# Swaps in a minibinder against a DUF218 domain-containing protein

The target is a DUF218 domain-containing protein from Hypocreales, possibly a single domain of it.

Target sequence: MAPSHLIIVCCHGVWLGGPTLGQDESEWLIADFQRGETPTFVQHIKAGVDALAQNCSGSVLVFSGGPTRKESRISEAAGYKDIAAQNNYWELLQEEDINNAVLLEERALDSYHNVLFSLTLFYSHFKRWPAHITIVSHGFKKERLVDGHCAAIGFPLGRATFIGIDPPGMAASSKDQDKEEAMKGSALAMGEWKDDPHGREESLAGKRAKRNPWSVWQGVFPSEDDDRGGLVIKMENGSEVIDEEAARPW

Starting binder sequence: MRERRRRKFRKYLRLFERDPGNGNAFWQLRTAAQLYPELREEILDELIRVAKAADPETLRAAELFRRR

Co-folded model of the target and the binder:
Amino acid sequence: MAPSHLIIVCCHGVWLGGPTLGQDESEWLIADFQRGETPTFVQHIKAGVDALAQNCSGSVLVFSGGPTRKESRISEAAGYKDIAAQNNYWELLQEEDINNAVLLEERALDSYHNVLFSLTLFYSHFKRWPAHITIVSHGFKKERLVDGHCAAIGFPLGRATFIGIDPPGMAASSKDQDKEEAMKGSALAMGEWKDDPHGREESLAGKRAKRNPWSVWQGVFPSEDDDRGGLVIKMENGSEVIDEEAARPW
Amino acid sequence: MRERRRRKFRKYLRLFERDPGNGNAFWQLRTAAQLYPELREEILDELIRVAKAADPETLRAAELFRRR
Repeated sequence: MAPSHLIIVCCHGVWLGGPTLGQDESEWLIADFQRGETPTFVQHIKAGVDALAQNCSGSVLVFSGGPTRKESRISEAAGYKDIAAQNNYWELLQEEDINNAVLLEERALDSYHNVLFSLTLFYSHFKRWPAHITIVSHGFKKERLVDGHCAAIGFPLGRATFIGIDPPGMAASSKDQDKEEAMKGSALAMGEWKDDPHGREESLAGKRAKRNPWSVWQGVFPSEDDDRGGLVIKMENGSEVIDEEAARPW
Repeated sequence: MRERRRRKFRKYLRLFERDPGNGNAFWQLRTAAQLYPELREEILDELIRVAKAADPETLRAAELFRRR
């Protein structure tokens, strides 16, 4: 039976392995502003697995994130799945469910593409678009991912669920100095996405280019497959992008 | 079709053999293994073979993929 529910865990860093299974920062390649966040990354992973476990036959879990660090060819998605696997998926999944319903999206270089590339991976794999998506990320990214990215991509907001889990220091009652710098960066990023909803202009496209040390292809679909499921694609500045003027096939 | 999928596999395998440091070929092969179940084992075998001959980091990345 083909699934109809896509669960997207948005990845935030590259896990290098280690005995704490992602709890300790020393096991990760992360940016300075992400200090203290790695236990929350593991909480995102478990939340994605929990969501899959509630309806294994109807759902697919996608870990989404490319190999964003020059120090390692391991993708963010592969590291996230490896953490889940080494935790034995918290005893929530059978081996058959893991093999059939846990996928890696390993090309995304920002949050917009966590959503878009997970949608096109789902279509490439199942030859249908999901009826519903669930997005798992930091709680402070809800507006960006749902009101921004889903709206820009044209996926109906009534068919999207958000599961937000914030790192320590990002809640309203947190210490202000460490949180203030992270929140300032998040507000600046949100402003850029409001001005450039598809991430095509120099600032956001430049950030993706810096995150692509391994030259991972950035076409809209994961394969050069001829069947695009009715999604209209155009070329802009040498890159494949969705045609924002065309009707959506979902 | 199965022939088209095999042509894509051969294309990216040649690119990966020629330059294991270029990540796109590596990632295209991993995507094909995920999308083309009939080719999965052959693609994984070839990924490991080339990675073994190239460098330890490429081998680790390929082995992590195979662990599942």

Every structure and outcome here is a computed prediction, with no experiment to confirm it.

## Step 1: Arg30Gln

Arg30, on the binder's second helix, forms a salt bridge with target Glu106. Carrying Arg30Gln, the binder is predicted to bind less well than the running best, which is the starting design.

Gln30 still reaches Glu106, but through a hydrogen bond, and binder Tyr36 and Thr58 lose their hydrogen bonds to the target. A shorter, neutral amide is probably a poor substitute for arginine's guanidinium group. Arg30 stays.

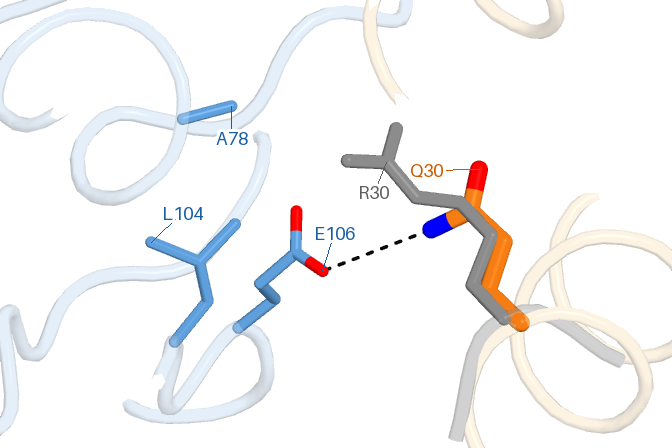
Arg30Gln, with the old side chain in gray, the new one in orange, and target Ala78, Leu104 and Glu106 in blue. Here and below, any dashes link polar atoms that lie close in one sampled model; the text goes by what most predictions agree on, which may be fewer bonds.

## Step 2: Arg30Tyr

An aromatic ring replaces the binder arginine that pairs with target Glu106. Predicted verdict for the Arg30Tyr variant: an impaired binder.

Tyr30 lies against Glu106 and hydrogen-bonds to it, while binder Arg68 picks up a salt bridge to the same glutamate. These contacts apparently do not make up for the original pairing, and the swap is dropped.

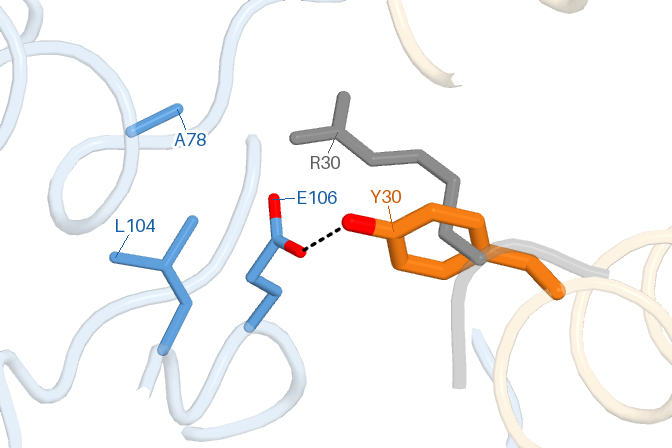
Arg30Tyr beside target Ala78, Leu104 and Glu106.

## Step 3: Arg30Ile

Binder Arg30, the partner of target Glu106, becomes a branched hydrocarbon. The Arg30Ile variant is modelled to engage the target less strongly than the running best does.

Ile30 only grazes Glu106 and has no polar group to offer it. Binder Arg68 again bridges to the glutamate without rescuing the design, which suggests that a positive charge arriving from elsewhere is not enough. Arg30 is retained.

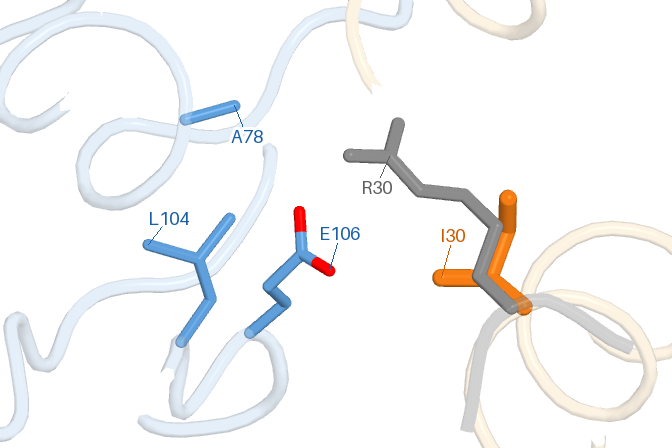
Arg30Ile with target Ala78, Leu104 and Glu106.

## Step 4: Lys8Leu

Lys8, on the binder's first helix, hydrogen-bonds to target Ser223. Carrying Lys8Leu, the binder improves on the running best in predicted binding.

Leu8 gives up that bond and just brushes target Glu224, while binder Gln28 gains a hydrogen bond to the backbone of target Pro222. The benefit may be indirect, with helix-friendly leucine helping the binder settle against this target loop. Lys8Leu is carried forward.

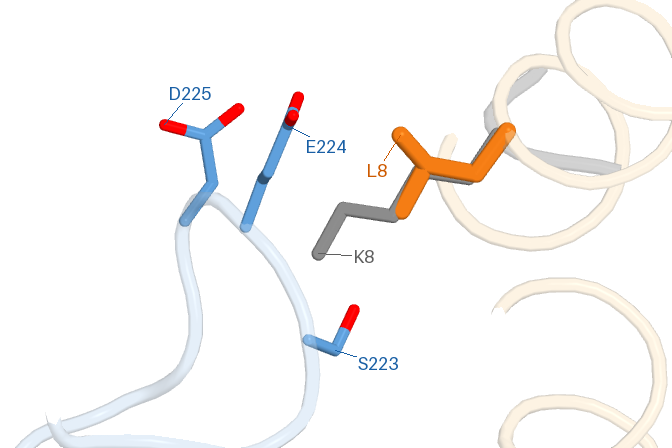
Lys8Leu near target Ser223, Glu224 and Asp225.

## Step 5: Ala61Gln

Ala61, on the binder's fourth helix, rests its methyl group on target Arg73. The computed verdict on Ala61Gln is a greatly impaired binder.

Gln61 hydrogen-bonds to Arg73 and also contacts target Ile74. However, binder Glu57 lets go of target Ser72, and binder Gln28 loses its bond to target Pro222. The longer side chain probably crowds a close approach, costing more than its new contacts return. Ala61 stays.

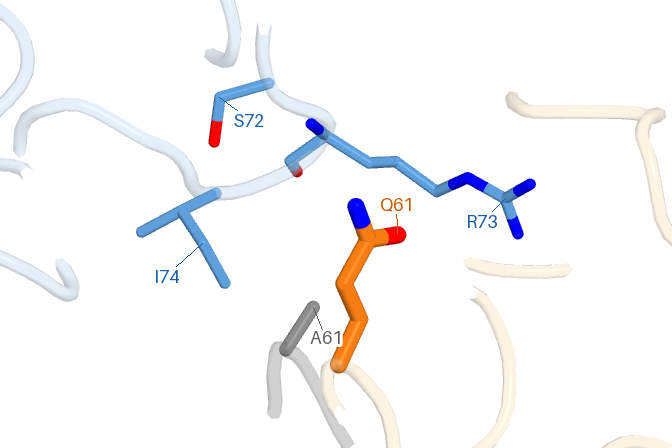
Ala61Gln beside target Ser72, Arg73 and Ile74.

## Step 6: Ala61Trp

A bulky indole replaces the binder methyl group that lies against target Arg73. The Ala61Trp variant is predicted to engage the target far less strongly than the running best does.

Trp61 meets target Ile74 instead, and the binder moves on the target. Binder Asn24 loses its hydrogen bonds to the backbone of target Trp214 and Trp217, and binder Lys11 parts from target Glu224. As with glutamine, lack of room is the likely cause. The swap is discarded.

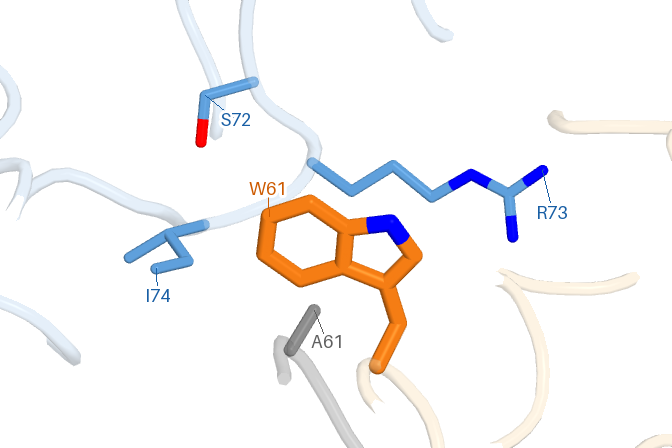
Ala61Trp with target Ser72, Arg73 and Ile74.

## Step 7: Arg30Lys

Binder Arg30, salt-bridged to target Glu106, is exchanged for another positively charged residue. Carrying Arg30Lys, the binder falls far below the running best in predicted binding.

Lys30 keeps the salt bridge, and the only contact lost is between binder Glu57 and target Ser72. The contacts do not explain so large a drop. Across the substitutions at position 30, the inference is that arginine's reach and flat, multi-donor head matter beyond its charge. Arg30 remains.

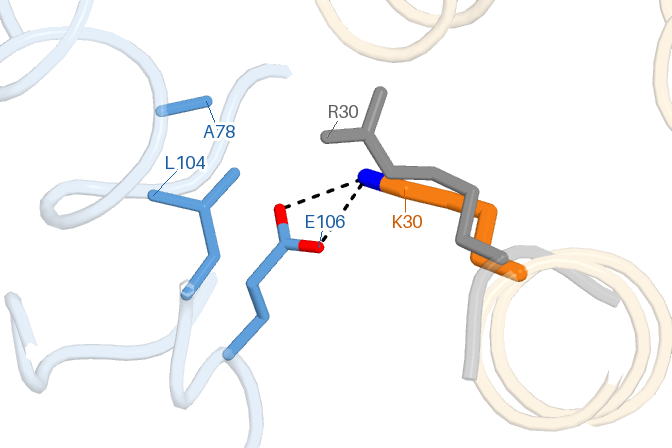
Arg30Lys near target Ala78, Leu104 and Glu106.

## Step 8: Leu8Tyr

Binder Leu8 makes only glancing contact with target Glu224. Predicted verdict for the Leu8Tyr variant: a severely impaired binder.

Tyr8 finds no lasting partner, and the binder sits differently. Its Arg4 and Arg5 form salt bridges with target Glu224 and Asp225, but its Lys11 loses Glu224 and its Asn24 loses the bonds to target Trp214 and Trp217. The large ring may disturb how the first helix is seated. Leu8 is kept.

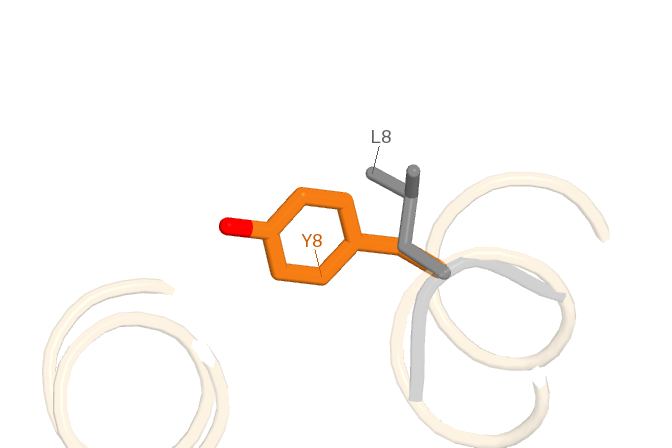
Leu8Tyr, with the old binder overlaid on the new pose and no target residue near enough to draw.

## Step 9: Thr31Gln

Thr31, on the binder's second helix, sits against target Pro222. The Thr31Gln variant is expected to engage the target more strongly than the running best does.

Gln31 keeps the proline contact. The backbone of binder Gly21 gains a hydrogen bond to target Arg73, while binder Gln28 loses its bond to Pro222. These trades give no clear explanation, but removing a beta-branched threonine may ease the helix. Thr31Gln joins Lys8Leu in the running best.

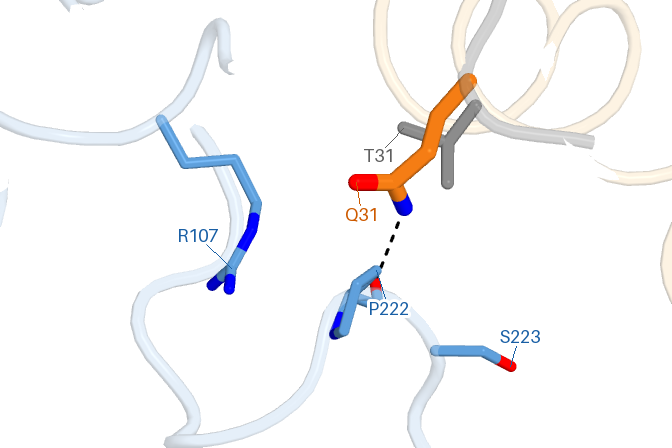
Thr31Gln with target Arg107, Pro222 and Ser223.

## Step 10: Tyr36Trp

Tyr36, in the loop after the binder's second helix, now only skims target Ser223. Carrying Tyr36Trp, the binder is essentially unchanged from the running best in predicted binding.

Trp36 lightly touches target Ser223 and Asp225, and binder Leu8 comes to rest on Asp225. The position seems too peripheral for a larger ring to bury useful surface. Tyr36 stays.

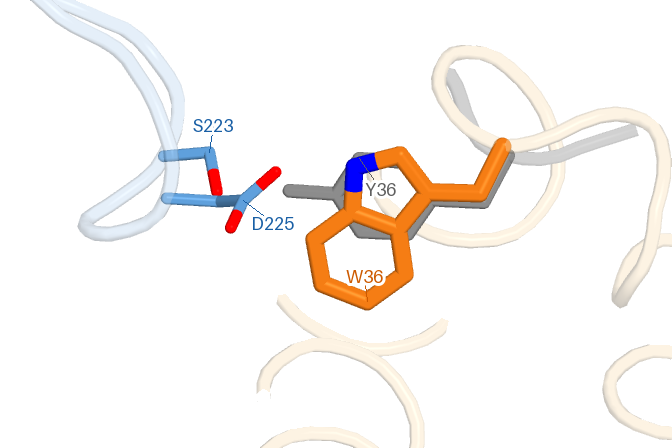
Tyr36Trp near target Ser223 and Asp225.

## Step 11: Arg67Phe

Arg67, in the binder's C-terminal tail, forms a salt bridge with target Asp82. The computed verdict on Arg67Phe is a roughly equivalent binder.

Phe67 loses the bridge and makes only faint contact with target Lys81. An ion pair at a chain end is often mobile and exposed to water, which may be why this one appears dispensable. The swap is not adopted.

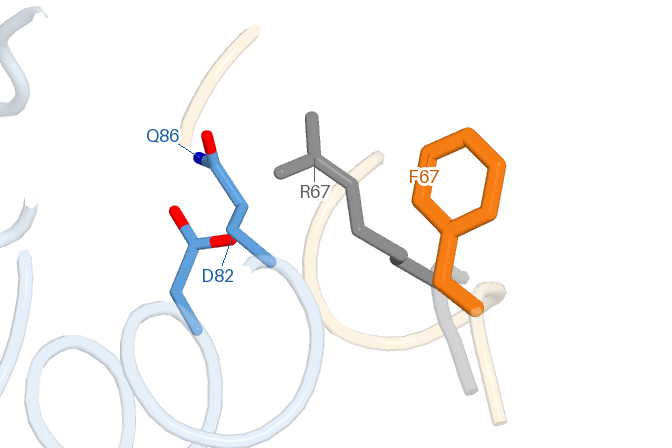
Arg67Phe beside target Asp82 and Gln86.

## Step 12: Gln34Val

Gln34, on the binder's second helix, lies along target Leu103 and hydrogen-bonds to the backbone of Leu104 in the same target strand. The Gln34Val variant is modelled to engage the target much less strongly than the running best does.

Val34 loses both contacts and merely grazes target His125. Binder Arg68 also loses contacts with target Tyr89 and Asn99. Valine is probably too short to reach the strand, and it has no side-chain amide to bond there. Gln34 stays.

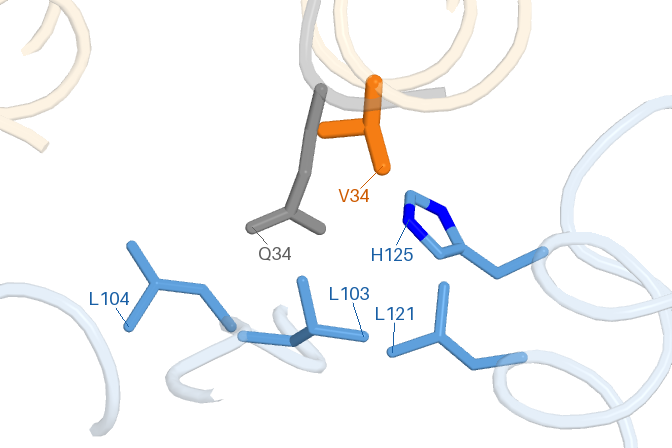
Gln34Val among target Leu103, Leu104, Leu121 and His125.

## Step 13: Trp27Phe

Trp27, on the binder's second helix, presses against target Glu106 and Val216. Carrying Trp27Phe, the binder is predicted to bind better than the running best.

Phe27 keeps both contacts and adds target Pro67 and Arg73, which tryptophan also reaches in the starting design. Binder Gln28 regains its bond to target Pro222, while binder Gly21 loses its bond to Arg73. The smaller ring plausibly fits this hollow more easily. The running best becomes Lys8Leu+Trp27Phe+Thr31Gln.

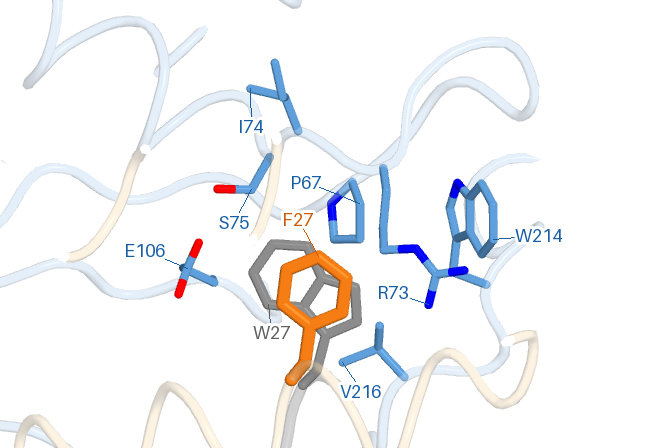
Trp27Phe amid target residues including Pro67, Arg73, Glu106 and Val216.

## Step 14: Leu35Ala

Leu35, at the end of the binder's second helix, leans on target Ser124 and His125. Predicted verdict for the Leu35Ala variant: about equivalent to the running best.

Ala35 scarcely reaches His125, and binder Gln31 loses a hydrogen bond that it makes to the backbone of target Pro222 in the running best. Leucine's contact with these polar residues seems to contribute little. With no gain from trimming it, Leu35 remains.

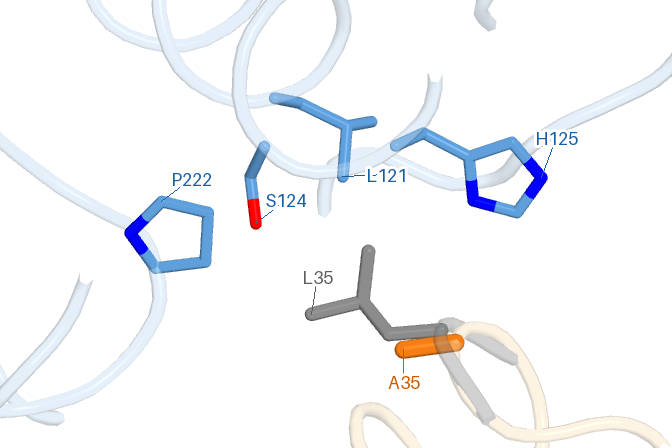
Leu35Ala with target Leu121, Ser124, His125 and Pro222.

## Step 15: Gln31Ala

Binder Gln31 both rests on target Pro222 and hydrogen-bonds to its backbone. The Gln31Ala variant is expected to engage the target about as strongly as the running best does.

Ala31 has no persistent contact with the target, and binder Phe27 slips off target Arg73. Glutamine's own contacts therefore look unnecessary. The gain in step 9 more likely comes from removing threonine, since glutamine and alanine both suit a helix better. Gln31 is kept.

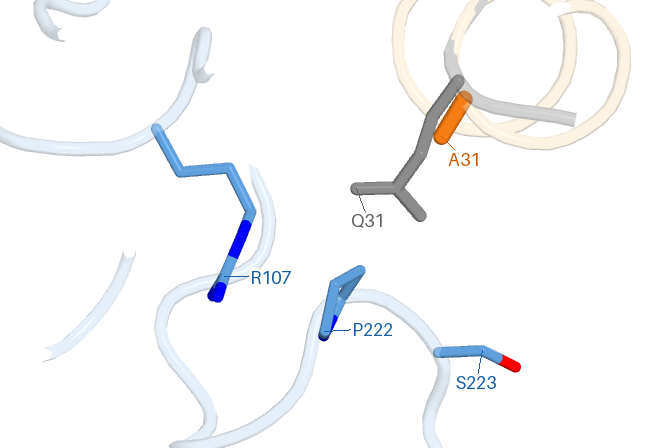
Gln31Ala near target Arg107, Pro222 and Ser223.

## Step 16: Arg4Lys

Arg4, early in the binder's first helix, lies against target Asp225 and forms a salt bridge with it. Carrying Arg4Lys, the binder is about level with the running best in predicted binding.

Lys4 still touches Asp225 but hydrogen-bonds to its backbone in place of the bridge. The exact form of this contact appears to matter little. Arg4 stays.

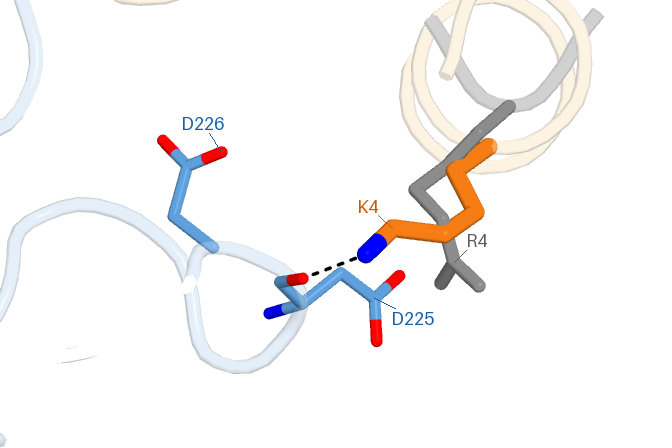
Arg4Lys beside target Asp225 and Asp226.

## Step 17: Arg4Ile

An uncharged side chain replaces the binder arginine paired with target Asp225. The computed verdict on Arg4Ile is an essentially equivalent binder.

Ile4 holds no stable contact with the target. This supports the view that the salt bridge, like that of binder Arg67 at the other end of the chain, adds little. The running best is unchanged.

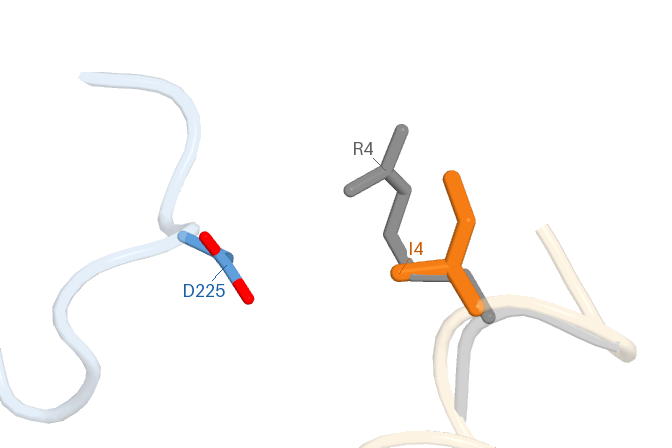
Arg4Ile with target Asp225.

## Step 18: Gln34Val

This swap recurs in a binder that now carries Phe27, where Gln34 still contacts target Leu103 and bonds to the backbone of target Leu104. The Gln34Val variant is predicted to engage the target less strongly than the running best does, though the drop is smaller than in step 12.

The backbone of Val34 hydrogen-bonds to target His125, and that of binder Arg67 to target Lys81, while binder Thr58 loses its bond to target Arg73. The strand contacts disappear in both backgrounds, making their loss the likely cause. Gln34 is retained.

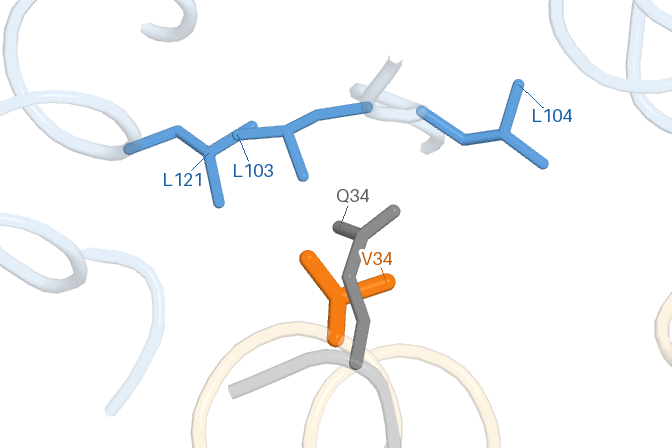
Gln34Val beside target Leu103, Leu104 and Leu121.

## The resulting design

The overall best is Lys8Leu+Trp27Phe+Thr31Gln. It is predicted to bind far better than the starting design, and its interface is modelled with confidence.

Final binder sequence: MRERRRRLFRKYLRLFERDPGNGNAFFQLRQAAQLYPELREEILDELIRVAKAADPETLRAAELFRRR

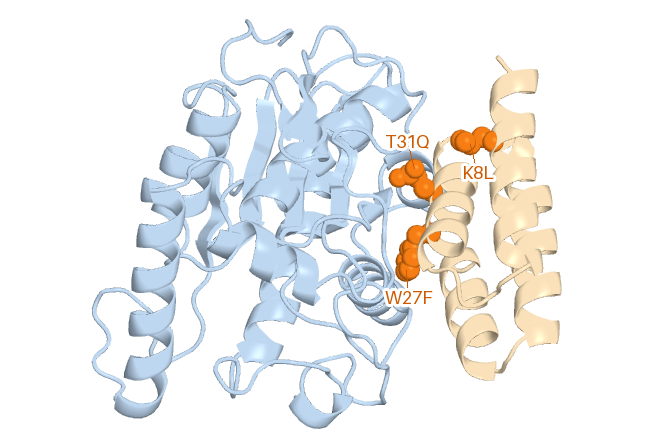
The whole final complex, with the target in pale blue, the binder in pale orange, and the side chains from Lys8Leu+Trp27Phe+Thr31Gln as orange spheres.

## What this target wants from a binder

The predictions favor an interface carried by the binder's second helix. Position 30 needs arginine facing target Glu106, and even lysine is no substitute. Position 34 favors glutamine, whose amide reaches the target strand at Leu103 and Leu104. At position 27, phenylalanine is preferred over tryptophan among target Pro67, Arg73, Glu106 and Val216. Binder Asn24 bonds to the backbone of target Trp214 and Trp217 and looks worth preserving, although no swap tests it directly.

Around this core, the predictions favor a small residue, alanine, at binder position 61 against target Arg73, and leucine over lysine or tyrosine at position 8. Glutamine improves on threonine at position 31, where alanine does about as well as glutamine. Binder positions 4, 35, 36 and 67 each tolerate the swaps tried.

The changes to avoid are replacing binder Arg30, shortening Gln34 to valine, enlarging Ala61 and placing tyrosine at position 8. New hydrogen bonds or salt bridges accompany several of these swaps, yet predicted binding still falls, so an added contact has to be weighed against what it displaces.